Student: How does a binder grip a surface where greasy side chains lie among positively charged arginines? That is the problem at this site on RlpA, an endolytic peptidoglycan transglycosylase from Nitrobacteraceae.

The target sequence is: MRAAITRLSLVAAMLACEAAEAKPARKPLTSGYGVVSYYSHGNRVASGRRFDPHGMTAAHRWLPFGSRVRITRGRHSIVVIINDRGPFVRGRLFDLSLGAARAIGITTSGVANIHYEVLR

The starting minibinder is: SEEEELLLFFMRFHRKKYREFLGRYEYLERRIEEVGGDDEDFEDDEAREEYENLSEDLRLVAETLEEMEEFYRNLAAQLAEVRAQ

Computed backbone of the complex, before any changes:
Amino acid sequence: MRAAITRLSLVAAMLACEAAEAKPARKPLTSGYGVVSYYSHGNRVASGRRFDPHGMTAAHRWLPFGSRVRITRGRHSIVVIINDRGPFVRGRLFDLSLGAARAIGITTSGVANIHYEVLR
Amino acid sequence: SEEEELLLFFMRFHRKKYREFLGRYEYLERRIEEVGGDDEDFEDDEAREEYENLSEDLRLVAETLEEMEEFYRNLAAQLAEVRAQ
């Protein structure tokens, strides 16, 4: 009985700790709407790493490499890591890896308007 | 604070990148002027094509600078908010 009460108290403390760490998401550094496309070819990205078309990555003209960006389209939401430069086309904000494009559902259309959030 | 340090990192990185794009903007302006600028009397099709390519590149860099300026304003506003706490 004392042991059962002690374990229950410990579980409650663990849940309270976990709840405290599950604070509301921090405000993004910036957010907005933009057009994305995707690419599936290439040997290396601008960060110097080998291009992995199946990863969850994207190109952007100036964000720091390693930046985390949440991309939302309808019910689909993904997080990509910036590891490449571009696109160098006016009106296009990100180019997604093939893996990211599949996850957000744009491989048939080739392009889409999305909501983005640059995460802290 | 951790939040302040993150914002300052992004602002310093951003300022460095902004200077790079501003330099490219100034370079493209000079190149366009050298090729012939506002004169429609180009020597040949190659000169006209170069002028048009430089002009499109300049517009892209200008669009990028505008986006970067907006982002910087957002970072500065957030830093001011954090420091007011």

Tutor: It has to cover the nonpolar groups while accommodating the charges, here using two helices. All the structures and outcomes we discuss are computed, not measured. Each design mutates the best binder so far, called the reference, and is compared with it.

Student: What does Phe13Trp do, in the binder's first helix?

Tutor: Predicted affinity increases, and this becomes the reference. Phenylalanine lies against target Leu63 and Pro64. Tryptophan keeps those contacts, reaches target Trp62 and hydrogen-bonds to its backbone, while the binder settles a little differently. A larger ring with an NH donor seems to suit a greasy patch edged by exposed backbone.

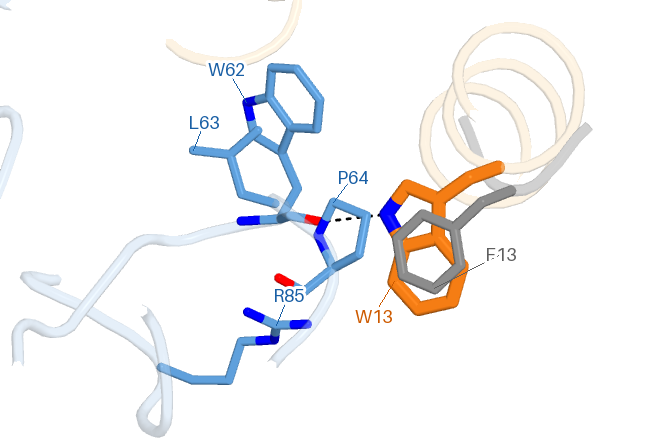
Phe13Trp near target Trp62, Leu63, Pro64 and Arg85, with the old side chain gray, the new one orange and target residues blue. Dashes in these pictures mark polar contacts in a single prediction; the text counts only contacts that most of the models share.

Student: And Trp13Ile with Glu63Tyr, in the second helix?

Tutor: Predicted binding is much weaker, with no reliable placement of the binder. Isoleucine cannot make tryptophan's hydrogen bond, and tyrosine replaces an acid that touches target Arg90 and bonds to the Gly91 backbone. Either loss could be responsible.

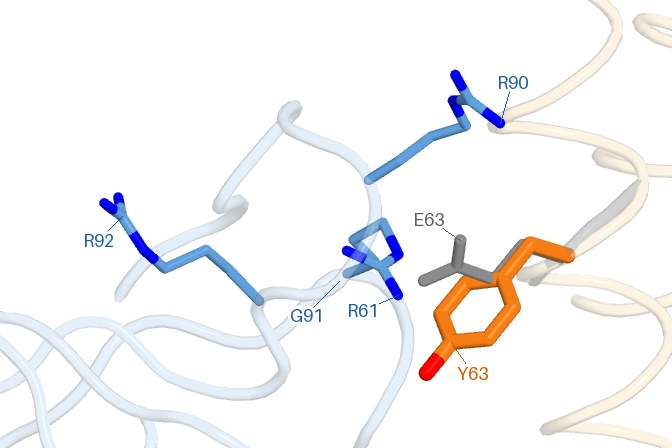
Glu63Tyr laid onto the reference pose, near target Arg61, Arg90, Gly91 and Arg92.

Student: What about Phe21Trp and Thr64Tyr, one on each helix?

Tutor: This is expected to be a weaker binder. Position 21 leaves target Arg61 and Trp62 for Phe88. The tyrosine gives up threonine's hydrogen bond to target Arg61 and bonds to the backbone of Phe88 and Val89. Elsewhere, binder Glu3 loses its salt bridge to target Arg120, and binder Trp13 loses touch with target Leu63. The added bulk may unsettle the fit despite making new contacts.

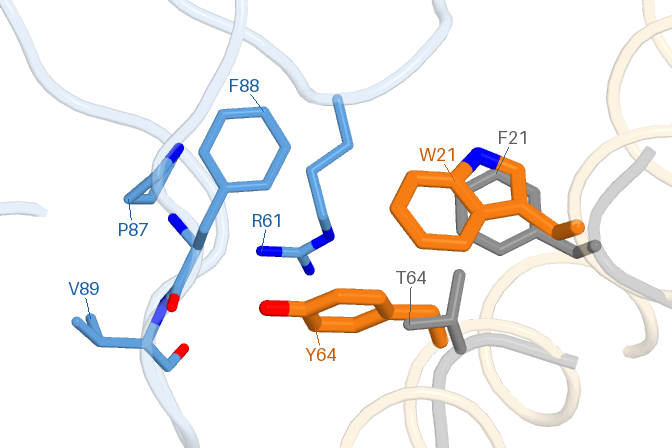
Thr64Tyr and Phe21Trp near target Arg61, Pro87, Phe88 and Val89, with the old binder laid onto the new pose.

Student: Suppose the first helix takes Phe10Glu and His14Thr.

Tutor: The pair is predicted to be very harmful, leaving the binding mode uncertain. In the reference, binder Phe10 covers target Leu29 and Pro64, and binder His14 rests against target Trp62. Both rings go, and a charge on that nonpolar surface is probably costly.

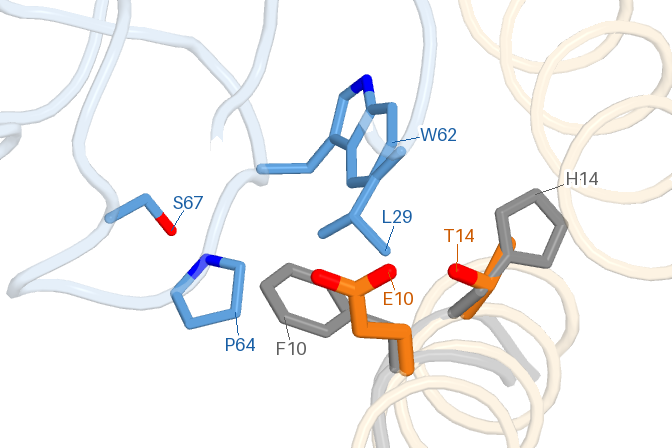
Phe10Glu and His14Thr laid onto the reference pose, near target Leu29, Trp62, Pro64 and Ser67.

Student: How does Phe21Glu fare with Glu81Tyr, near the binder's C-terminus?

Tutor: Together they are predicted to be harmless, but bring no gain, so the reference stands. Position 21 lets go of target Arg61 and Trp62, and position 81 loses a salt bridge to target Lys27. Neither replacement finds a lasting partner, which suggests that those contacts are dispensable.

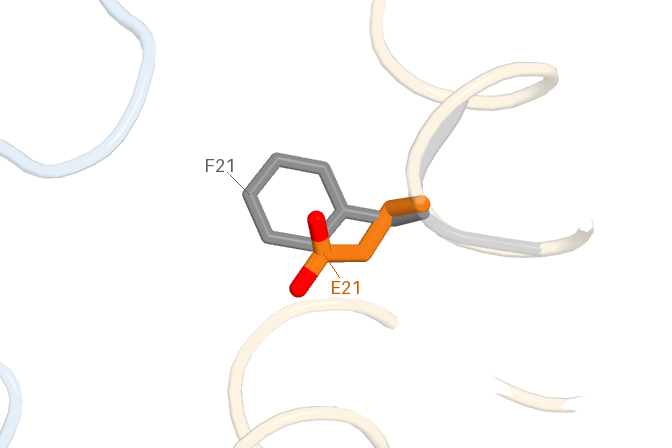
Phe21Glu, with the old binder laid onto the new pose and no target residue near enough to draw.

Student: What of Arg59Gln and Met68Trp, both in the second helix?

Tutor: Predicted affinity decreases sharply, and no dependable complex emerges. Glutamine removes a positive charge beside target Arg90, which looks favorable, but also replaces a side chain that leans on it. Tryptophan may be too bulky where flexible methionine meets target Trp62. The two effects cannot be separated.

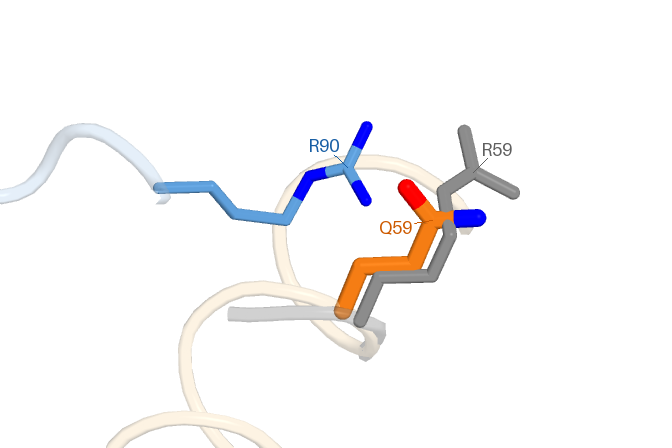
Arg59Gln laid onto the reference pose, beside target Arg90.

Student: And Glu63Arg alone?

Tutor: It is predicted to bind more weakly. The glutamate's contact with target Arg90 and its hydrogen bond to the Gly91 backbone vanish, and arginine makes no consistent contact in return. This positive loop presumably prefers a negative hydrogen-bond acceptor.

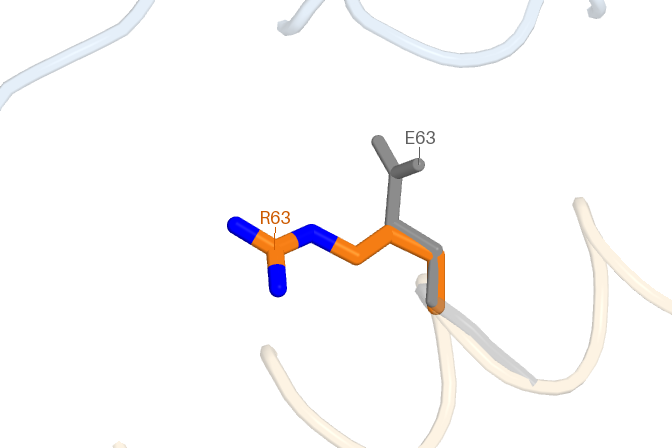
Glu63Arg, with the old binder laid onto the new pose and no target residue within drawing range.

Student: What happens with Leu60Gln and Phe71Leu, along the second helix?

Tutor: That design is expected to be a far weaker binder, and its position is unresolved. Binder Leu60 normally nestles among target Arg61, Phe88 and Arg90, whose arginine stems offer nonpolar surface too. Binder Phe71 spans target Leu29, Thr30, Trp62 and Leu63. Making one polar and the other smaller probably weakens both patches.

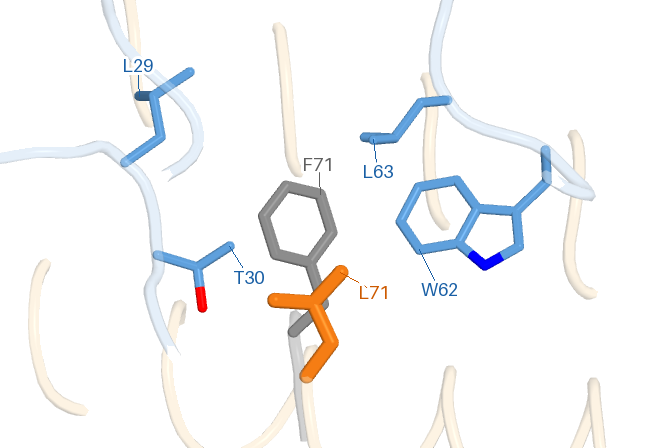
Phe71Leu near target Leu29, Thr30, Trp62 and Leu63.

Student: How about Glu3Gln and Leu75Pro, toward opposite ends of the chain?

Tutor: Predicted binding is much weaker, without a trustworthy pose. Glutamine lacks the charge for the salt bridge to target Arg120. Proline replaces a leucine touching target Leu29 and tends to break helices, so it is a likely culprit, though not an isolated one.

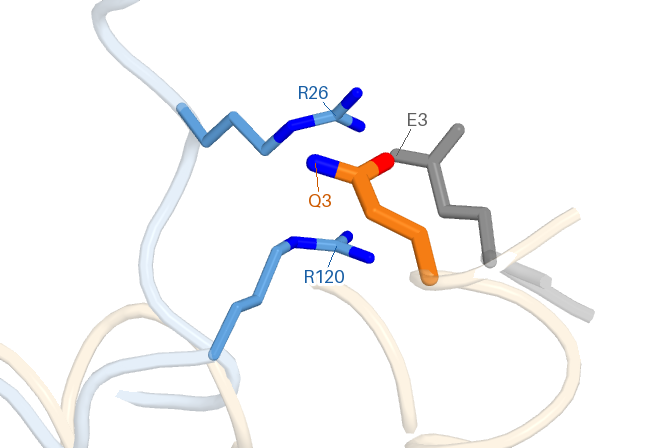
Glu3Gln laid onto the reference pose, near target Arg26 and Arg120.

Student: Does hydrophobic character suffice in Phe10Leu with Phe71Met?

Tutor: These mutations are predicted to be strongly harmful, and the binder has no convincing placement. Both original rings meet target Leu29, with position 10 also covering Pro64 and position 71 covering Trp62 and Leu63. The replacements are still greasy, so size and flat shape appear to matter in at least one place.

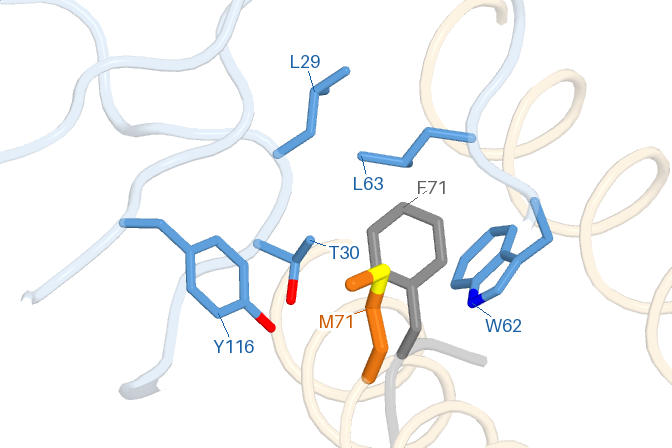
Phe71Met near target Leu29, Thr30, Trp62, Leu63 and Tyr116.

Student: What comes of Trp13Phe with Met68Ala?

Tutor: Predicted affinity decreases greatly, and the arrangement becomes uncertain. Phenylalanine forfeits the hydrogen bond to the target Trp62 backbone, while alanine is probably too short to reach that residue's ring. The starting design docks with Phe13, which points to the loss of methionine as an important part of the cost.

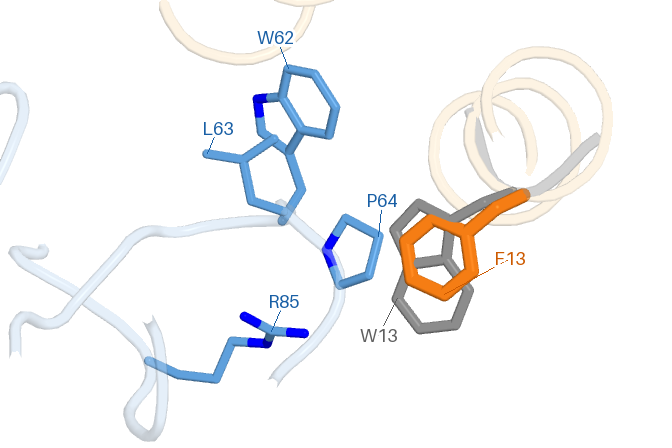
Trp13Phe laid onto the reference pose, near target Trp62, Leu63, Pro64 and Arg85.

Student: And Phe71Leu by itself?

Tutor: The mutation is predicted to be harmful, though less so than with Leu60Gln, implying that binder Leu60 also contributes. Leucine still touches target Thr30 and Trp62 but misses Leu29 and Leu63. Binder Asn74, Leu75 and Gln78 also lose contacts along target residues 28 to 30, although binder Phe10 gains some with target Trp62 and Leu63. The ring at 71 seems to seat this stretch of helix.

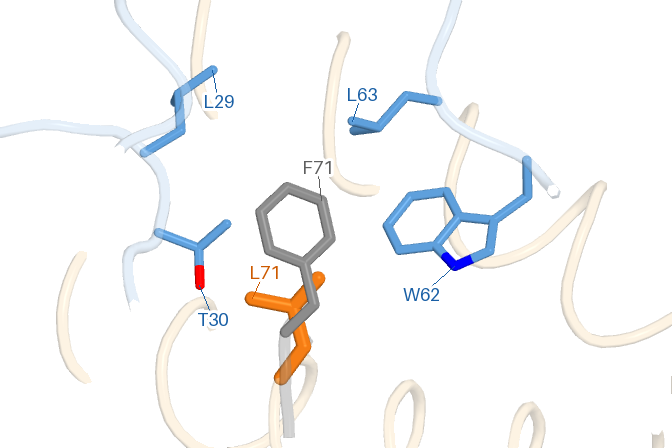
Phe71Leu beside target Leu29, Thr30, Trp62 and Leu63.

Student: What about Trp13Leu with Gln78Tyr, late in the second helix?

Tutor: It is predicted to bind far more weakly, with no clear docking position. Leucine lacks tryptophan's breadth and donor. Binder Gln78 hydrogen-bonds to target Arg120 and the backbone of Pro28 and Leu29, a network that tyrosine is unlikely to reproduce. Either mutation could account for the drop.

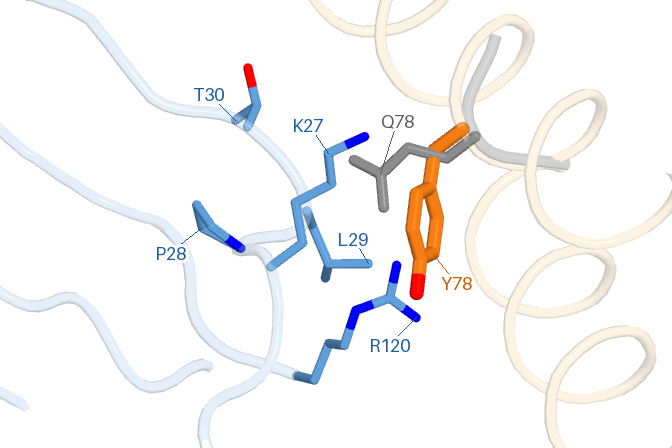
Gln78Tyr laid onto the reference pose, near target Lys27, Pro28, Leu29, Thr30 and Arg120.

Student: How does the binder respond to Glu3Lys and Glu63Gln?

Tutor: Predicted binding is weaker. Lysine abandons the salt bridge with target Arg120 and only grazes Lys27, while glutamine just brushes target Arg90 and Gly91. Binder Phe10 gains contact with target Arg120, evidently without compensating. Glutamine is nearly glutamate's shape, so charge may be what holds position 63 against the loop.

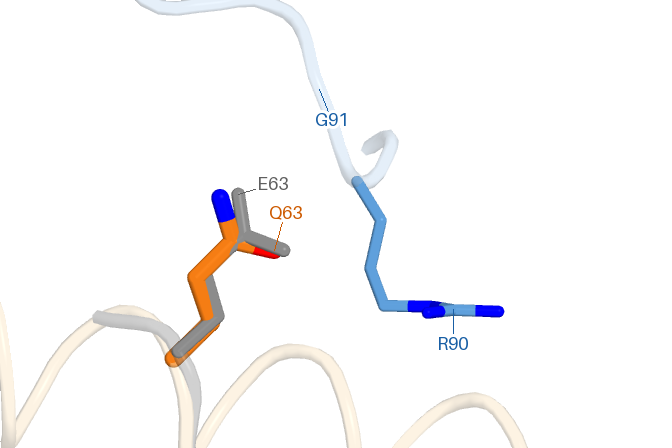
Glu63Gln near target Arg90 and Gly91, with the old binder laid onto the new pose.

Student: And Glu3Asp with Lys17Met, in the first helix?

Tutor: This is expected to be a stronger binder, and it becomes the reference. Aspartate keeps the salt bridge to target Arg120. Methionine rests against target Trp62 as lysine does, but brings no positive charge near target Arg85. The binder also repositions, and its Gln78 meets target Lys27. Relief of repulsion is plausible, but the credit belongs to the pair.

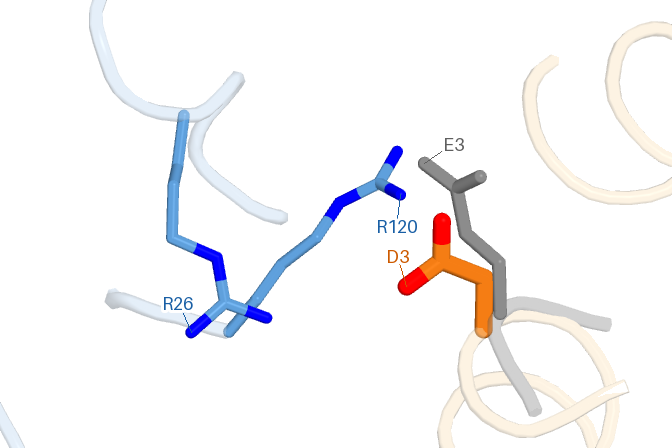
Glu3Asp near target Arg26 and Arg120.

Student: What do Phe10Tyr and His14Trp do?

Tutor: They are predicted to be helpful, and both are carried forward. Tyrosine preserves the ring's contacts with target Leu29 and Pro64 and adds a hydrogen bond to Ser67. Tryptophan, like histidine, lies against target Trp62, but offers a broader face. The gain could come from either or both.

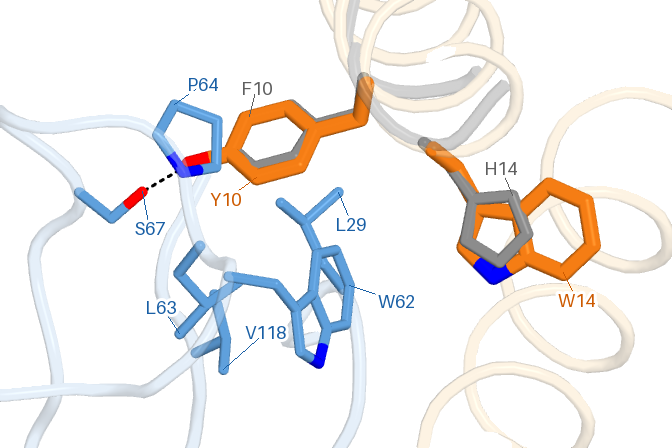
Phe10Tyr and His14Trp near target Leu29, Trp62, Leu63, Pro64, Ser67 and Val118.

Student: What about Glu56Ser, in the second helix?

Tutor: Predicted affinity is essentially unchanged, and the reference keeps its glutamate. Serine loses the salt bridge to target Arg90 and finds no stable contact. That bridge may be worth little because water competes for both charges.

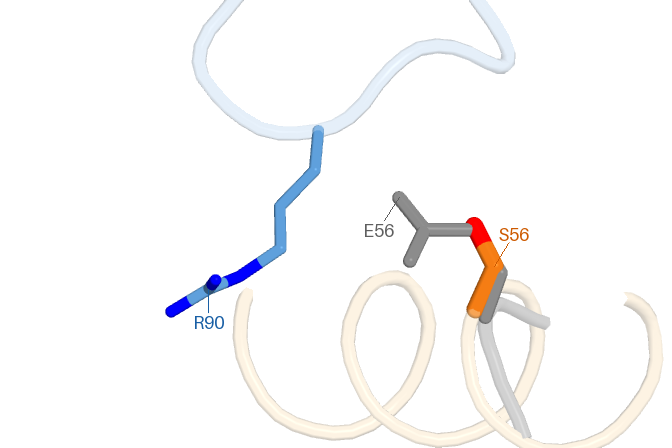
Glu56Ser beside target Arg90.

Student: Which design comes out best overall?

Tutor: The one carrying Glu3Asp, Phe10Tyr, Phe13Trp, His14Trp and Lys17Met, all in the first helix. It is predicted to bind far more tightly than the starting design, with a confidently modelled interface.

Its sequence is: SEDEELLLFYMRWWRKMYREFLGRYEYLERRIEEVGGDDEDFEDDEAREEYENLSEDLRLVAETLEEMEEFYRNLAAQLAEVRAQ

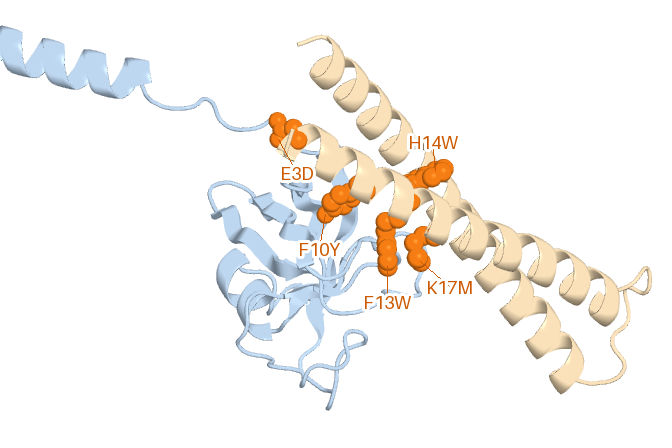
The final complex, with the target pale blue, the binder pale orange and side chains that differ from the start as orange spheres.

Student: So what does this target want from a binder?

Tutor: The predictions favor aromatic coverage of target Leu29, Trp62, Leu63 and Pro64, ideally with hydrogen bonds at the edges. On the binder, that means tryptophan at 13 and phenylalanine at 71, each supported by a single mutation, plus tyrosine at 10 and tryptophan at 14, supported as a pair. Paired mutations also suggest keeping nonpolar Met17, Leu60, Met68 and Leu75, and polar Gln78.

Around that core, the predictions favor acids at binder positions 63 and 3, facing target Arg90 and Arg120, whereas the salt bridges from 56 and 81 look optional. They argue against shrinking the central rings, placing charge on the greasy patch, introducing positive groups beside the target's arginines, adding bulk around binder positions 64 and 68, or putting proline into a contacting helix.